# Editing an antibody against the mRNA interferase PemK

The target is the bacterial mRNA interferase PemK: MKHEAGRVVLIPFPFSDPKSQKKRPVLMLTAPDGFGDFIALAITSKGYHANAVTLVQDDMEEGVLPKPSWIRTDKVFTLSHDFIVSMVGRVSGKVVEQAVMGLCNKVSA

The starting antibody Fv, with heavy and light chains each numbered sequentially: VH: EVQLVESGGGLVQPGGSLRLSCVASGLTVDDVSMSWVRQAPGKGLEWVSAIWGNDGFTYYSDSVKGRFTISRDSSMNTLYLQMDSLRVEDTAVYFCARVVYYLSEETGLDSLIFYYWGQGTLVTVSS VL: QSVVTQPPSVSAAPGQKVTISCSGGSFNIGSNAVSWYQQLPGTAPKLLIYDSNKRESGIPDRFSGSKSGTSATLDITGLQTGDEADYYCGTYDRRHRAAVFGGGTKLTVL

Computed backbone of the complex, before any changes:
Amino acid sequence: MKHEAGRVVLIPFPFSDPKSQKKRPVLMLTAPDGFGDFIALAITSKGYHANAVTLVQDDMEEGVLPKPSWIRTDKVFTLSHDFIVSMVGRVSGKVVEQAVMGLCNKVSA
Amino acid sequence: EVQLVESGGGLVQPGGSLRLSCVASGLTVDDVSMSWVRQAPGKGLEWVSAIWGNDGFTYYSDSVKGRFTISRDSSMNTLYLQMDSLRVEDTAVYFCARVVYYLSEETGLDSLIFYYWGQGTLVTVSS
Amino acid sequence: QSVVTQPPSVSAAPGQKVTISCSGGSFNIGSNAVSWYQQLPGTAPKLLIYDSNKRESGIPDRFSGSKSGTSATLDITGLQTGDEADYYCGTYDRRHRAAVFGGGTKLTVL
Repeated sequence: MKHEAGRVVLIPFPFSDPKSQKKRPVLMLTAPDGFGDFIALAITSKGYHANAVTLVQDDMEEGVLPKPSWIRTDKVFTLSHDFIVSMVGRVSGKVVEQAVMGLCNKVSA
Repeated sequence: EVQLVESGGGLVQPGGSLRLSCVASGLTVDDVSMSWVRQAPGKGLEWVSAIWGNDGFTYYSDSVKGRFTISRDSSMNTLYLQMDSLRVEDTAVYFCARVVYYLSEETGLDSLIFYYWGQGTLVTVSS
Repeated sequence: QSVVTQPPSVSAAPGQKVTISCSGGSFNIGSNAVSWYQQLPGTAPKLLIYDSNKRESGIPDRFSGSKSGTSATLDITGLQTGDEADYYCGTYDRRHRAAVFGGGTKLTVL
């Protein structure tokens, strides 16, 4: 699998207790840069989130989504591809466009 | 409680091979990132290799690339280091460690932490 | 030679302070946080400081860390004879995609 925009990957849970084994799915918005960094949005299956993009199995072009989820357009990270723990799949280009638009609306206000 | 117990060290001639084992308890080797770190007698710590995340991406220091292979066995909950084409400079105590990732909230910088360490196993390469 | 350097030794009397430096470059200390490890004689290393300045649970507040640019420091105040050990900084090097440790600093408490 190729590291690219639209990929859903697991990362270690950001800002957590160092002893934690928790992992979080994120949506890659960019390919890795020259340092190996990419921009990503958090994905959650917990509750309703304003300004989130809905993500269901029909939106996945590759891989399995265990639960209906939301892409948080207000939870942005810069992460290194060196620390990805798992490749989950890929969302449709439409979902990527919706996520990017949601992010752009947040930062343009 | 996390425990890591290394074994498989010993005396071997240059060009020989050894396989080190690290039996884990209190964690599942497939769920975490693990590393080997070595220390030559009277010298400092040298990172050797890591196996990263559930998908098991592998990384090697330049000094061991092509000669060492890191792997794990979930049924035995064990991390391995297969060492081939051994050289005198590979003589060291080899530690197994859990690598913990932390993203700093204050700086946004990545941090790798070698948090749980085994007792080490001695590898001696000499003729 | 390690791409991250430390002084080979430092010493001070009980009750005094020492500072241990750790120097690197833009692709390691400059781009990543630093951790510090204590290795008592005959033992495995133990984590002291992570994220450059955060103490691990159970580490006394007389140990402190800081980072500026491509350098980091470990300060130990109120030295005790039990602090006599080797001290290592560690970080990630993005160019080599590898963890890297400093060469280590032997602390002698006189």

All structures and binding changes described here are a computational model's predictions, not experimental observations.

## Heavy CDR-H3 and CDR-H1 near the target's F83

What happens when heavy D110L swaps a charged side chain for a hydrophobic one? The edit is predicted to bind better and becomes the incumbent. The aspartate lay against the target's F83, close to the like charge of target D37. Leucine keeps the F83 contact and probably helps by removing that repulsion. The pose also shifts: heavy Y102 gains target P12, F13 and P14, while heavy W52 and N54 lose hydrogen bonds.

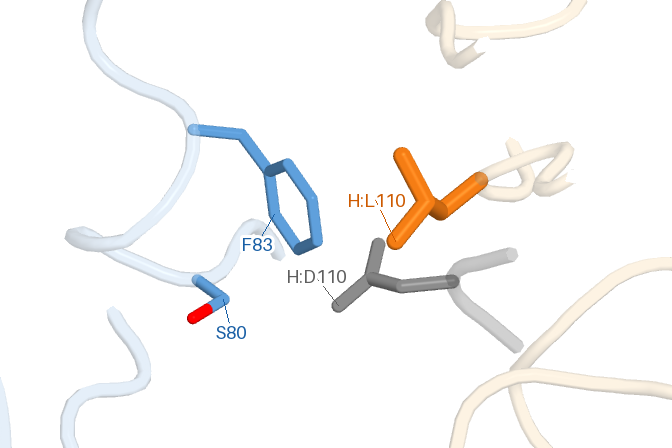
Heavy D110L, with the old side chain in gray, the new one in orange, and target S80 and F83 in blue. Here and below, any dashes link polar atoms that lie close in one sampled model; some don't hold up in repeat predictions, and the text doesn't count them.

How does a ring fare at the same position, with heavy L110F? It ranks far worse, so leucine stays. Leucine rested on the target's F83, but with phenylalanine the model cannot settle on a reliable complex. The ring may be too bulky or rigid for this spot.

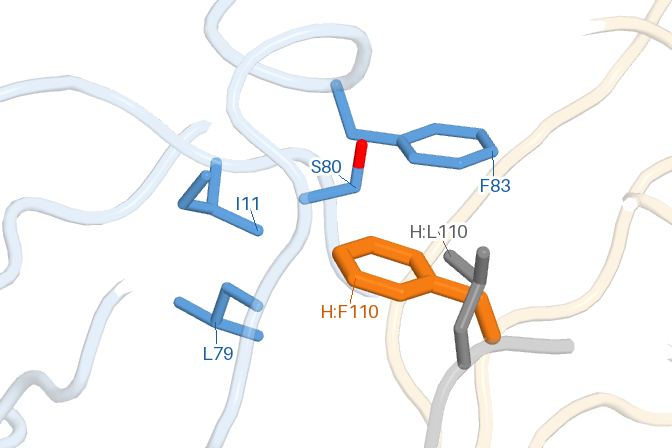
Heavy L110F near target I11, L79, S80 and F83.

What does heavy S33L do in CDR-H1? It is expected to reduce affinity sharply and is dropped. Serine only grazes the target's Q21, and the leucine variant cannot be placed with confidence. The site may need a small residue, though the contacts do not show why.

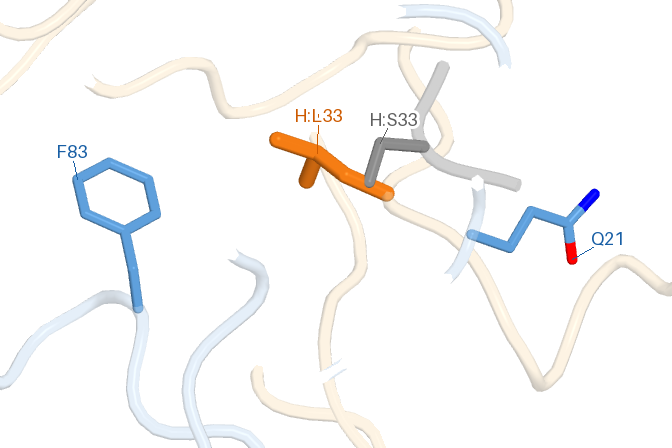
Heavy S33L near target Q21 and F83.

## Heavy CDR-H3 along the target's P12 to K19

Does removing a hydroxyl with heavy Y102F matter? The modelled interaction gets stronger, making this the new incumbent. Both rings lie against the target's P12, F13, P14 and P18, a nonpolar surface that plausibly suits phenylalanine better. The light chain adjusts too: its R94 reaches target T78, and its R97 replaces its F27 against target F35.

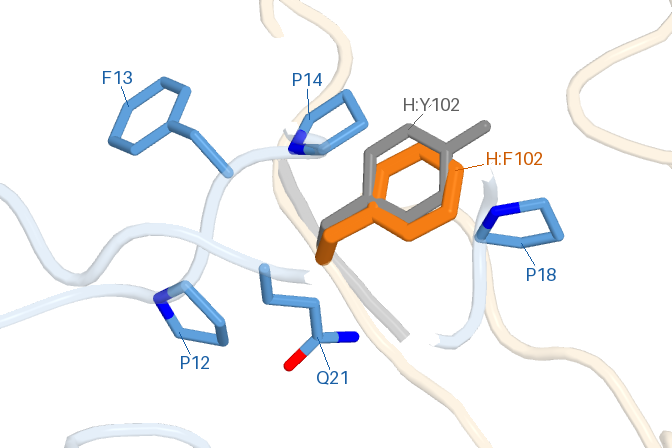
Heavy Y102F with target P12, F13, P14, P18 and Q21.

What comes of heavy Y115M, a flexible chain in place of a ring? It is expected to be a weaker binder, and tyrosine is retained. Methionine still touches the target's P18 and K19 but loses tyrosine's hydrogen bond to K19. Heavy F102 also comes away from target P12, F13 and P14, which may add to the cost.

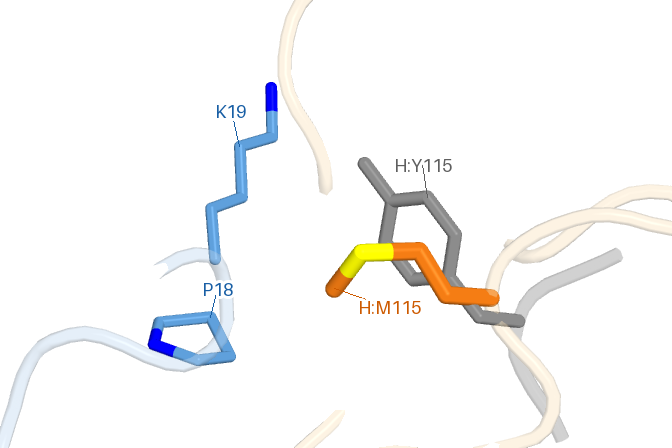
Heavy Y115M beside target P18 and K19.

## Heavy CDR-H2 and the target's H81 to I84

How does the long, charged side chain of heavy F57R affect CDR-H2? The edit is expected to enhance affinity and joins D110L and Y102F in the incumbent. By this stage the phenylalanine has no lasting hold on the target. Arginine hydrogen-bonds to the backbone of target H81, D82 and I84, probably because its reach and donor groups suit exposed carbonyls. Heavy W52 and Y59 also gain bonds to that D82 backbone, although heavy Y101 loses its bond to the backbone of target F83.

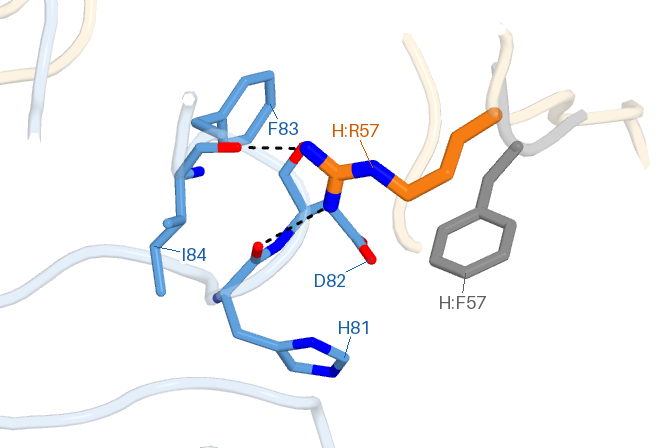
Heavy F57R alongside target H81, D82, F83 and I84.

## The CDR-H3 aromatics and light CDR-L3

What about a positive charge in CDR-H3, through heavy Y101K? This is predicted to bind much worse and is set aside. Tyrosine contacts the target's P12 and F83, while its backbone hydrogen-bonds to target Q21. Lysine keeps the F83 and Q21 contacts and adds a bond to the backbone of target D82. However, it loses P12, and heavy W52 leaves F83. The new bond apparently cannot replace the ring's packing.

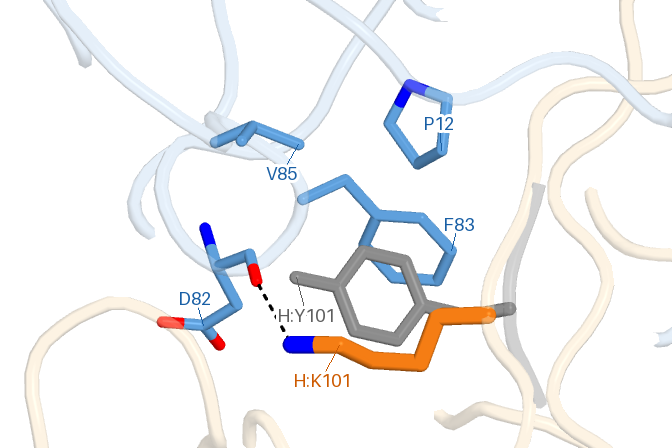
Heavy Y101K among target P12, D82, F83 and V85.

Does light A99G, which removes just a methyl group, change anything? It ranks far worse, so alanine remains. Neither residue makes a persistent target contact, yet light R94 loses target T78 and light R97 loses its bond to the backbone of target F35. Glycine may loosen the loop that presents these arginines.

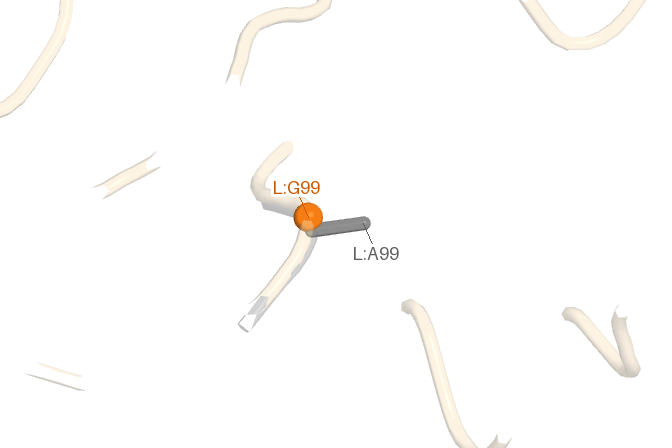
Light A99G, with no target residue close enough to draw.

How does an aliphatic side chain compare with the ring in heavy F102L? The variant is expected to be a much weaker binder and is not kept. Phenylalanine spans the target's P12, F13, P14 and P18, whereas leucine yields no trustworthy binding pose. Hydrophobicity alone seems insufficient on this proline-rich surface.

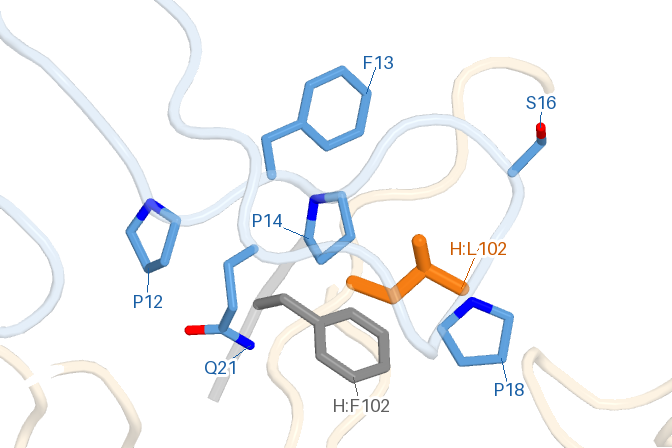
Heavy F102L near target P12, F13, P14, S16, P18 and Q21.

What follows from the small, neutral amide of heavy Y101N? The modelled interaction gets far weaker, leaving the incumbent unchanged. Asparagine preserves the contacts with target Q21 and F83 but, like lysine, misses P12. Heavy W52 again leaves target F83, and heavy L110 leaves target L79, suggesting that tyrosine supports its neighbors' packing.

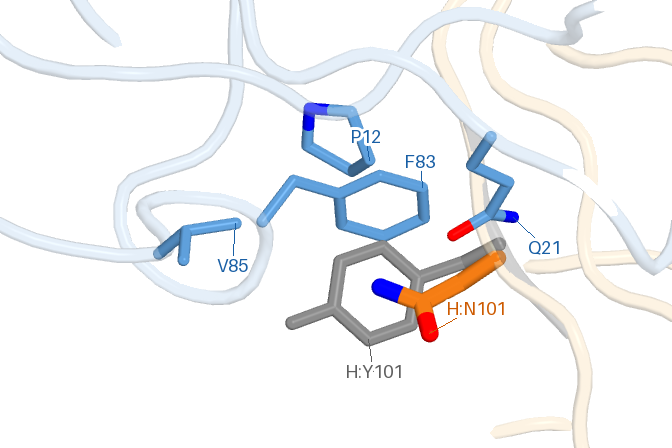
Heavy Y101N among target P12, Q21, F83 and V85.

## The base of CDR-H3 at the target's K19

What is the effect of heavy Y116R? It is predicted to bind worse and is discarded. Tyrosine leans against the target's K19, while arginine finds no stable partner on the target. A ring can cover lysine's hydrocarbon stem, whereas another positive charge may be repelled.

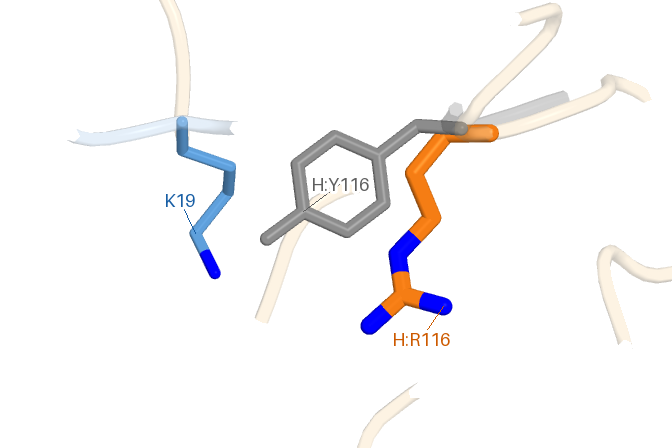
Heavy Y116R beside target K19.

And heavy R98K, which conserves the charge? It ranks worse, so arginine stays. Arginine only brushes the target's K19, and lysine makes no consistent contact. Heavy Y115 loses its hydrogen bond to K19 and heavy Y116 its packing there, so arginine may serve mainly to position them.

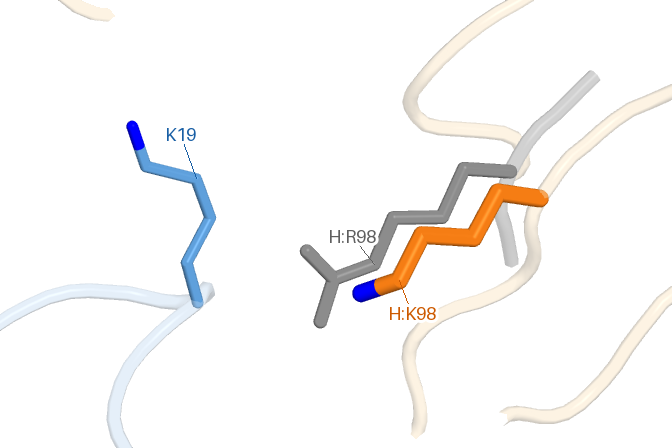
Heavy R98K near target K19.

## Heavy CDR-H3 from P12 to F83 of the target

How does a negative charge behave, with heavy Y101D? It is expected to reduce affinity greatly and is rejected. Aspartate still touches the target's F83 but loses both the P12 packing and the backbone bond to Q21. Heavy W52, N54 and Y59 also lose bonds to the target's backbone. A short, charged group seems poorly matched to these nonpolar neighbors.

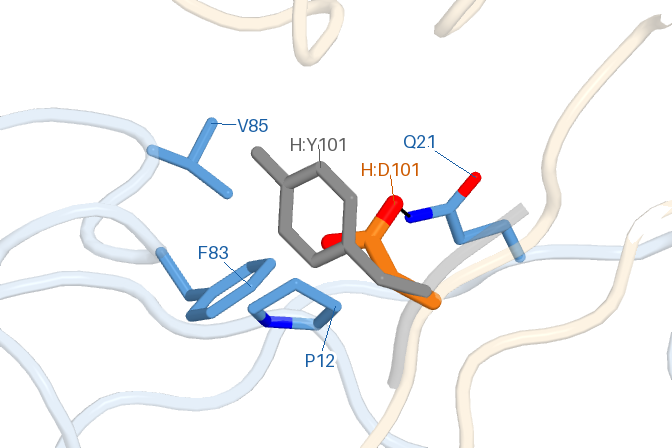
Heavy Y101D among target P12, Q21, F83 and V85.

What does the longer, flexible side chain of heavy F102M do? It is predicted to bind far worse, and phenylalanine remains. Methionine keeps the target's P14 and P18 but trades P12 and F13 for the polar S16 and D17. Heavy N54 also loses its hold on target V85. Together with the leucine result, this suggests that a flat ring helps seat the loop.

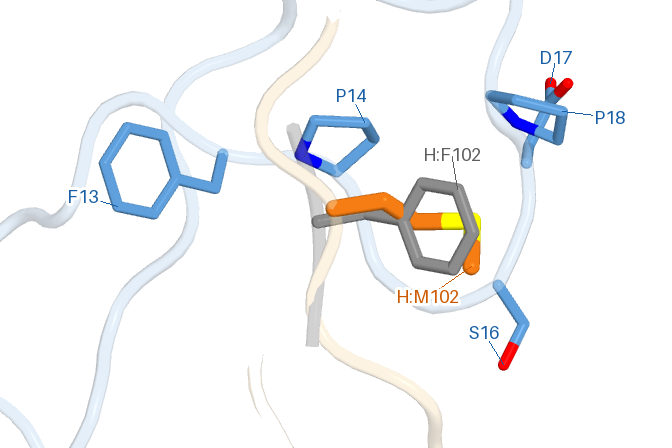
Heavy F102M with target F13, P14, S16, D17 and P18, showing the old binder laid onto the new pose.

## Heavy CDR-H3 around the target's K19 and Q21

What happens with the large ring of heavy R98W? The design is expected to be a weaker binder and is not carried forward. Tryptophan packs against the target's K19, which arginine hardly reached. But heavy Y115 loses its bond to K19, just as it did with R98K, and heavy W52 and N54 lose bonds to the target's backbone. Arginine's indirect role appears to outweigh the added contact.

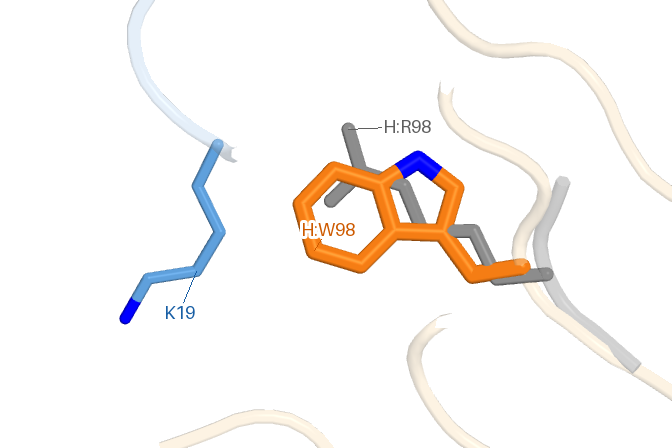
Heavy R98W beside target K19.

How does heavy Y115Q, a polar side chain without a ring, compare? The modelled interaction gets much weaker, so the incumbent stands. Glutamine only skims the target's P18 and K19, losing tyrosine's packing and hydrogen bond. Light R94 and R97 also lose bonds to the target's backbone. Methionine kept the packing and cost less, suggesting that both features matter.

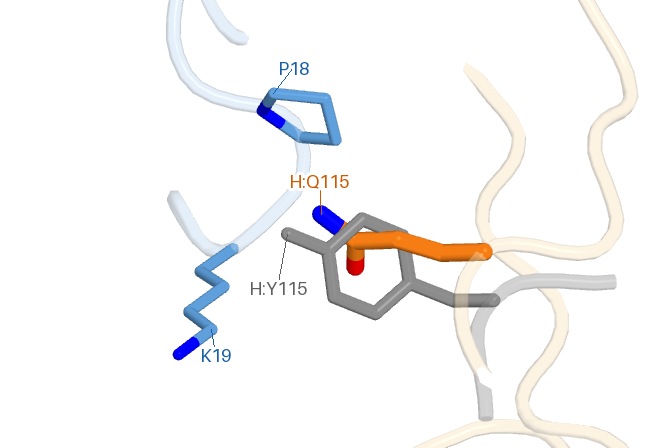
Heavy Y115Q beside target P18 and K19.

And a hydrophobic substitute, heavy Y101L? It ranks far worse, and tyrosine is kept. In place of tyrosine's contacts with target P12, Q21 and F83, the model offers no dependable arrangement. Charged, polar and aliphatic replacements all fare poorly here, which points to the ring's size and shape.

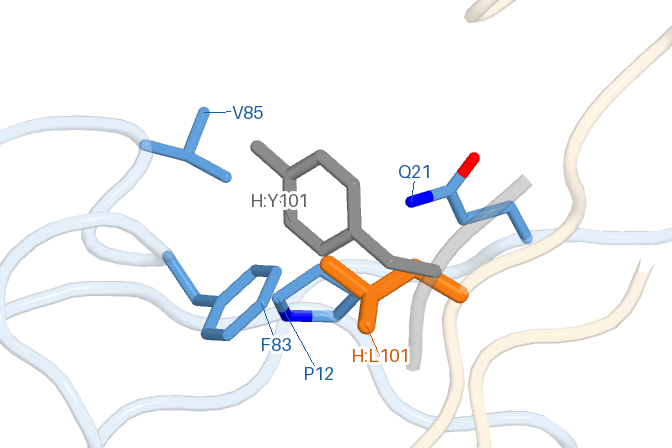
Heavy Y101L near target P12, Q21, F83 and V85.

## The whole interface

The best design carries heavy D110L, Y102F and F57R. It is predicted to bind far better than the starting antibody, with moderate confidence in the modelled interface.

Its sequence: VH: EVQLVESGGGLVQPGGSLRLSCVASGLTVDDVSMSWVRQAPGKGLEWVSAIWGNDGRTYYSDSVKGRFTISRDSSMNTLYLQMDSLRVEDTAVYFCARVVYFLSEETGLLSLIFYYWGQGTLVTVSS VL: QSVVTQPPSVSAAPGQKVTISCSGGSFNIGSNAVSWYQQLPGTAPKLLIYDSNKRESGIPDRFSGSKSGTSATLDITGLQTGDEADYYCGTYDRRHRAAVFGGGTKLTVL

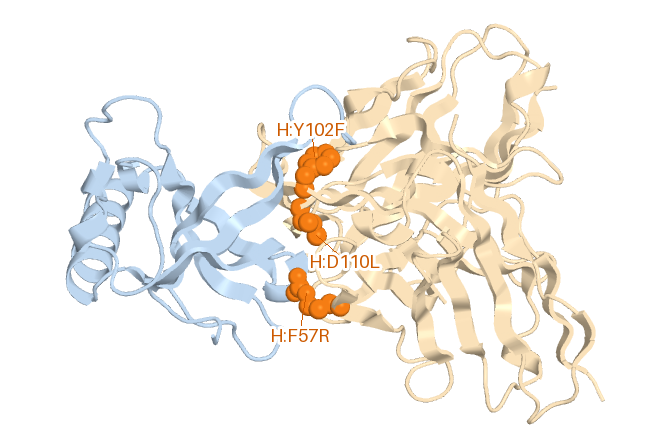
The final complex, with the target in pale blue, the binder in pale orange and the side chains that differ from the start as orange spheres.

## What PemK wants from a binder

The predictions favor aromatic rings against the target's nonpolar surface: tyrosine at heavy 101 between target P12 and F83, and phenylalanine at heavy 102 across target P12, F13, P14 and P18. At heavy 110, beside target L79 and F83, they prefer leucine to either an acid or a ring.

They also favor arginine at heavy 57 to bond with the backbone of target H81, D82 and I84, and tyrosines at heavy 115 and 116 against target K19. Light R94 and R97 form modelled salt bridges with target D37 and D82 respectively, though neither position was edited.

The predictions argue against replacing the rings at heavy 101, 102, 115 and 116 with non-aromatic side chains, placing a negative charge near target D37, or adding a positive one at heavy 116 beside target K19. They also favor keeping heavy S33, heavy R98 and light A99, which make little or no target contact but may hold the binding loops in shape.